# Tuning a minibinder against Cas7

The target is the type I-E CRISPR-associated protein Cas7 (Cse4/CasC), which forms the backbone of the Cascade surveillance complex.

Target sequence: MTLYLDLSALQSVPAANLNRDDLGSPKQVRYGNAPRIRVSSQSWKRAIRLGVERDLGEKAARTRLVPAKVQHALESAGWPAELAAFAGAQVAASAGKKGIGTESAGHTSVLLFLPETAIAELAAVCTEHRQDLEAAQGKKKPGQVLPPQQIETILKRRTASISLLGRMLAELPDANVDGAAQIAHAFTTHAAEPQRDYFTAVDDWLGEAETGSGHLDTAEFSAGVFYRYATVNVADLLKNLDGDTKAARTVLSSFAEHFLLSLPQAKKNSTAPHTVPDLAYLAVREHRPLSLAAAFETPVTSDQQGGFSQPSRQALDTYAGNLNRLTGNRNRRFHGHTVISPEEKHTGLGTAHDSFDQLIDAAVDAAVPAAQDQP

Starting binder, 68 residues: SEEERIRRVIAQTRAVLDELDDAFYSLSKKDRLLFDQIAFYFMDMEAAGEYEEIDLVLEDARKLRKKL

The site is rich in positive charge. Target helix residues Q42, K45, R46 and R49, together with R62 and a loop around M168, meet binder helix 2. On the flanks, target K27, R38 and H185 meet helix 1, while target T63, R64, L65 and H107 meet helix 3 and the loop before it.

All structures and binding effects here are computed, not measured. Each mutant is made from and compared with the working design, the best so far.

## 1. R14V and L56N

The substitutions are R to V at position 14 and L to N at position 56. Binder R14, in helix 1, hydrogen-bonds to the backbone of target D21, and L56, in helix 3, rests against target R64 and H107.

The mutant shows essentially unchanged predicted binding and is not kept. V14 only grazes target D21, and N56 retains just R64, suggesting that the lost contacts contribute little.

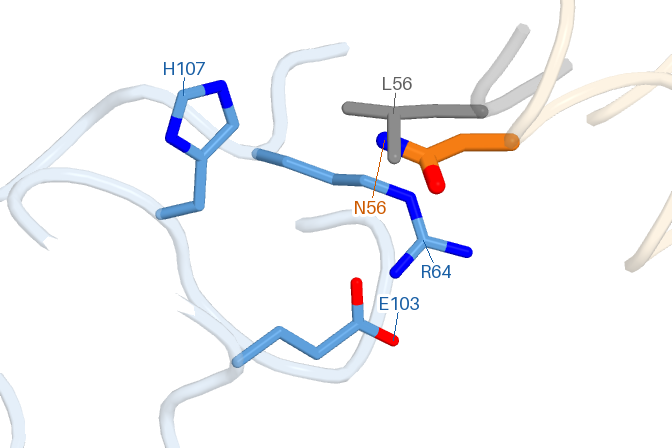
L56N beside target R64, E103 and H107, with the old side chain gray, the new one orange and target residues blue. Each close-up shows one of several predicted models, with close polar atoms joined by dashes; only those that persist from model to model count as bonds in the text.

## 2. R14K and A39D

This mutant has R to K at position 14 and A to D at position 39. Binder R14 bonds to the backbone of target D21, and A39, in helix 2, touches target Q42.

With these substitutions, modelled affinity is roughly preserved, and the working design stays. K14 merely brushes target D22, while D39 adds a hydrogen bond to target Q42. Gain and loss may cancel, or both may be small.

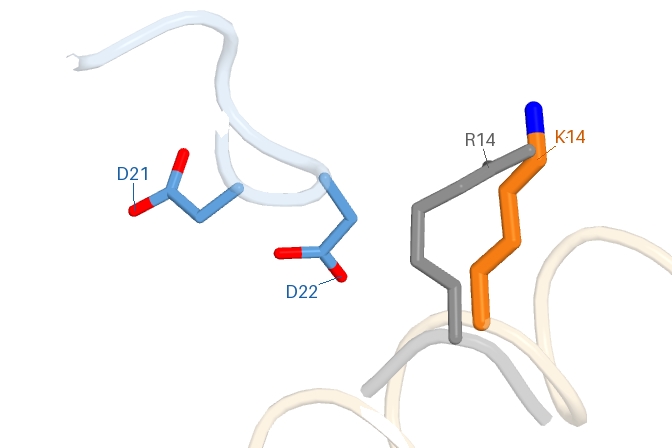
R14K with target D21 and D22.

## 3. D36L and E46A

Helix 2 takes D to L at position 36 and E to A at position 46. Binder D36 hydrogen-bonds to target Q42 and forms a salt bridge with K45. Binder E46 hardly reaches target D21 and D22.

This mutant should bind far less avidly than the working design and is dropped. Its placement on the target is too uncertain to describe. Leucine can replace neither polar bond, which is the likeliest cause, although E46A may share responsibility.

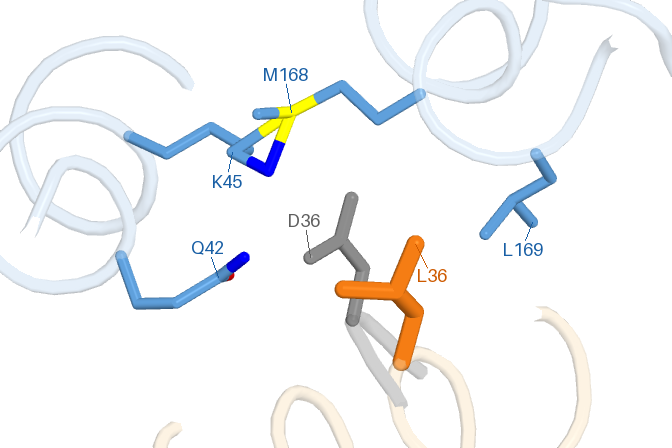
D36L with target Q42, K45, M168 and L169.

## 4. E53A and E59D

The changes are E to A at position 53 and E to D at position 59. Binder loop residue E53 hydrogen-bonds to target T63 and the R64 backbone and touches L65. Binder E59, in helix 3, pairs with target R64 but lies near the like-charged E103.

With both in place, the binder plausibly binds about the same, by prediction, and neither is kept. Neither new residue holds a stable target contact, so these polar interactions appear dispensable.

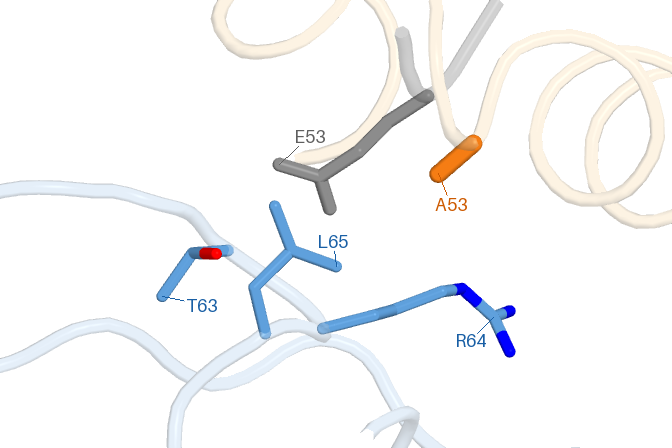
E53A with target T63, R64 and L65.

## 5. F24Y and E53D

Here F to Y at position 24 joins E to D at position 53. Binder F24, in helix 1, lies against target H185, and E53 engages target T63, R64 and L65.

The pair probably makes little difference to computed binding and is not kept. Y24 retains target H185 and hydrogen-bonds to K45, while the shorter D53 only skims target R64. The added hydroxyl brings no evident net benefit.

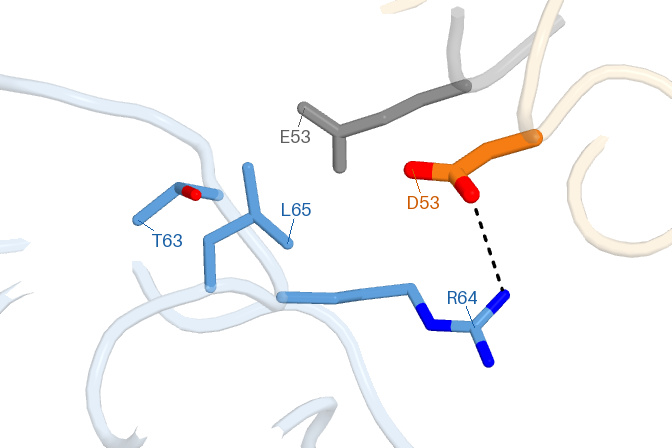
E53D with target T63, R64 and L65.

## 6. I38K and F40L

Helix 2 takes I to K at position 38 and F to L at position 40. Binder I38 grazes target L111, whereas F40 sits against target K45, R46, R49, R62 and L165.

For this mutant, the predicted strength of binding shrinks, and the working design stays. L40 reaches only target K45 and R46, and K38 still grazes target L111. Leucine may give up packing without adding polar bonds, and the lysine may be unwelcome near a positive surface. The two effects are not separated.

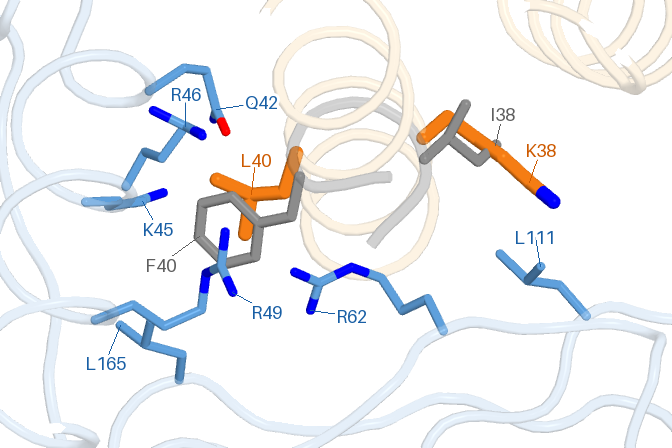
F40L and I38K with target Q42, K45, R46, R49, R62, L111 and L165.

## 7. Y41F and E53R

The substitutions are Y to F at position 41 and E to R at position 53. Binder Y41, in helix 2, contacts target R62, T63 and L111, and E53 bonds to target T63 and R64.

The mutant shows about the same modelled binding and is not kept. F41 retains target R62 and L111, and R53 just reaches target E103. Both the tyrosine hydroxyl and the negative charge seem optional.

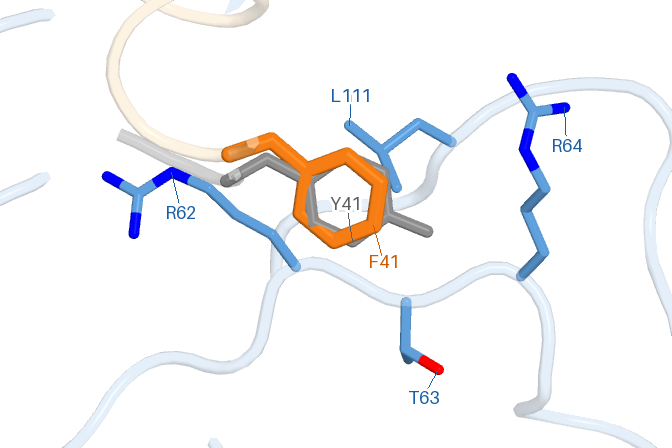
Y41F with target R62, T63, R64 and L111.

## 8. E53I and E59I

This mutant has E to I at positions 53 and 59. Binder E53 hydrogen-bonds to target T63 and R64, and E59 forms a salt bridge with that same arginine.

With both made, computed affinity is broadly preserved, and the working design stays. I53 leans on target R64, while I59 finds no lasting partner. This flank apparently accepts nonpolar side chains too.

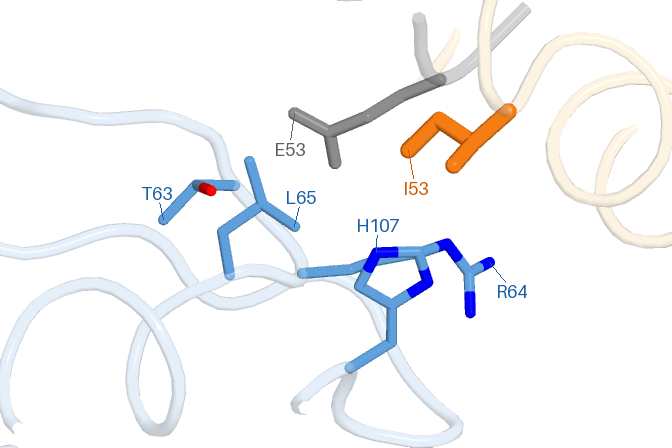
E53I with target T63, R64, L65 and H107.

## 9. M43W and L56Q

The changes are M to W at position 43 and L to Q at position 56. Binder M43, in helix 2, touches target Q42 and R46, and L56 touches target R64 and H107.

This mutant is expected to bind about as avidly as the working design and is not kept. W43 additionally reaches target S43, while Q56 loses target H107. There seems to be room for bulk at position 43, without a clear reward.

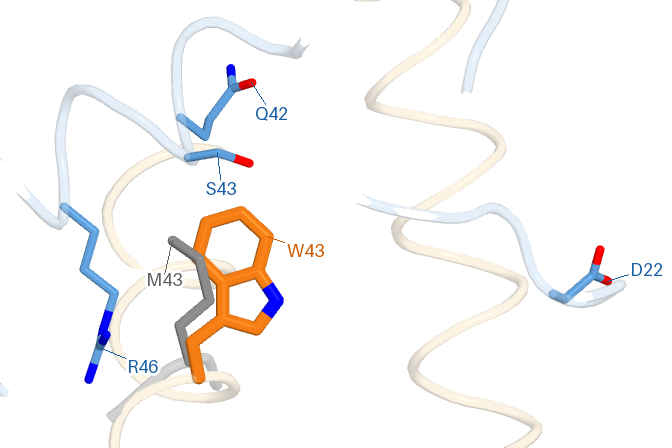
M43W with target D22, Q42, S43 and R46.

## 10. Y25N and A47G

Here Y to N at position 25 joins A to G at position 47. Binder Y25, in helix 1, rests on target H185 and hydrogen-bonds to its backbone. Binder A47, in helix 2, grazes target R46.

With these in place, predicted binding is plausibly the same, and neither is kept. N25 has no stable target contact, and G47 lightly touches target R46 and K268. The tyrosine's interactions appear nonessential.

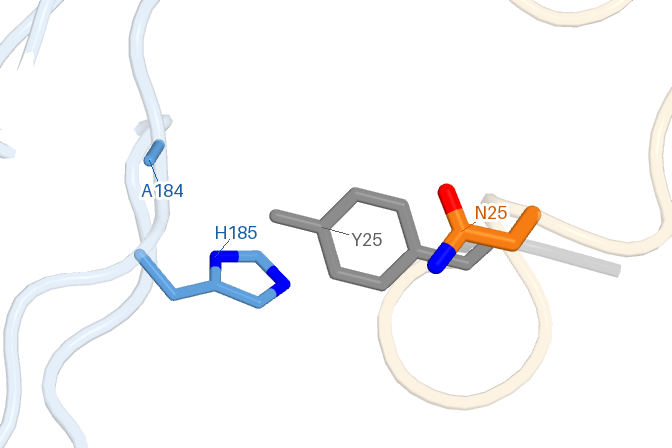
Y25N with target A184 and H185.

## 11. Y41Q and L56F

The substitutions are Y to Q at position 41 and L to F at position 56. Binder Y41 contacts target R62, T63 and L111, and L56 contacts target R64 and H107.

The pair probably improves binding, as modelled, and this mutant becomes the working design. Q41 rests on target R62, and F56 keeps the leucine's partners. Elsewhere, binder F40 loses target R46, and binder E59 loses its salt bridge. These contacts do not explain the gain. An aromatic ring may suit the flat faces of arginine and histidine, but neither substitution is tested alone.

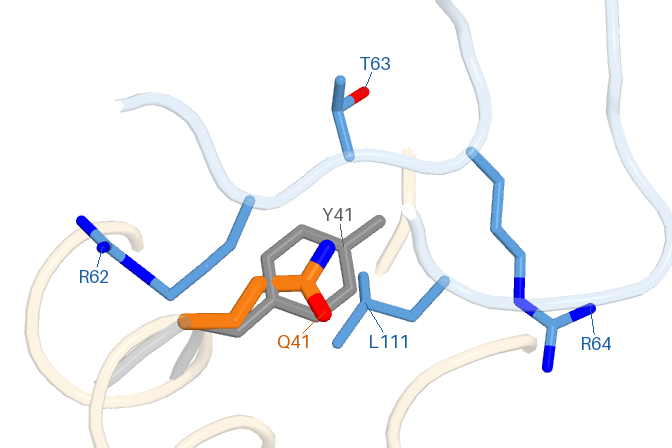
Y41Q with target R62, T63, R64 and L111.

## 12. E3K and F40Q

This mutant has E to K at position 3 and F to Q at position 40. Binder E3, in helix 1, has no regular target contact. Binder F40 now lies against target K45, R49, R62 and L165.

The predicted strength of binding grows, and both substitutions enter the working design. Q40 hydrogen-bonds to target R49 and Q42, including the latter's backbone, and touches R46 and R62. Binder K3 stays out of the interface. Glutamine plausibly satisfies polar groups that neither phenylalanine nor leucine can, though a contribution from E3K remains possible.

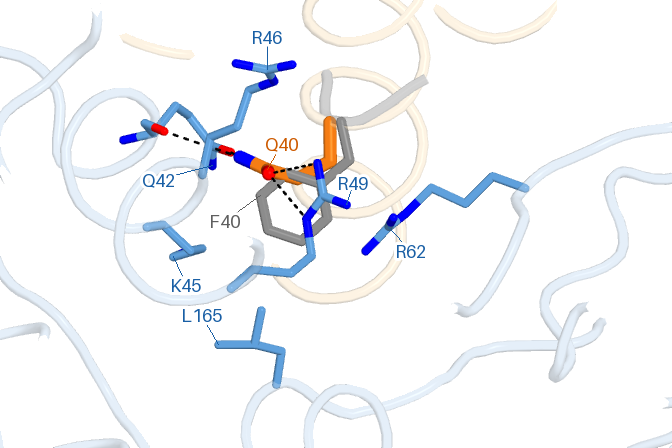
F40Q with target Q42, K45, R46, R49, R62 and L165.

## 13. D22T and E52S

The changes are D to T at position 22 and E to S at position 52. Binder D22, in helix 1, forms salt bridges with target K27 and R38, and binder loop residue E52 touches target L65.

The mutant shows roughly unchanged computed binding and is not kept. T22 only brushes target R38, and S52 target L65. Binder D18 and D21, which pair with the same positive residues, may make the lost bridges redundant.

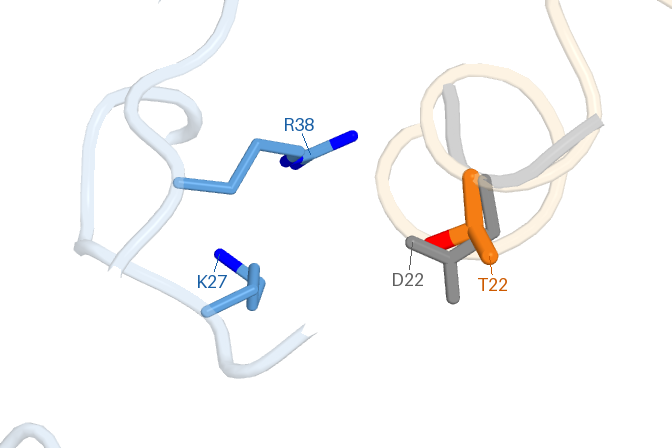
D22T with target K27 and R38.

## The resulting design and what the target favors

The best design carries E3K, F40Q, Y41Q and L56F. It is predicted to bind far better than the start, with a confidently modelled interface in which Q41 also touches target L111 and hydrogen-bonds to the R62 backbone.

Final sequence: SEKERIRRVIAQTRAVLDELDDAFYSLSKKDRLLFDQIAQQFMDMEAAGEYEEIDFVLEDARKLRKKL

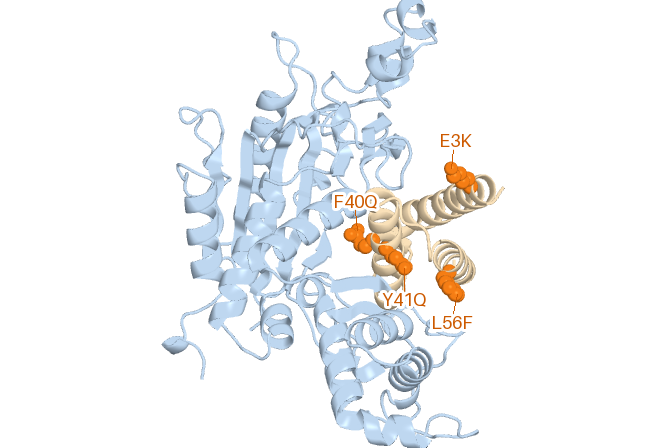
The final complex, with the target pale blue, the binder pale orange and side chains that differ from the start as orange spheres.

The predictions favor a binder whose helix 2 meets this positive site with acids and hydrogen-bonding groups. Binder D36 pairs with target K45, D44 pairs with target R46 and R49, and Q37 bonds to the backbone of target M168, although positions 37 and 44 are untested. Glutamines at 40 and 41 and an aromatic ring at 56 are favored, each on evidence from paired substitutions.

Binder positions 14, 22, 25, 52, 53 and 59 appear tolerant, even when hydrogen bonds or salt bridges are lost. The changes to avoid, again inferred from pairs, are stripping the acids from positions 36 and 46, probably 36 above all, and placing a smaller nonpolar residue at 40 alongside a positive charge at 38.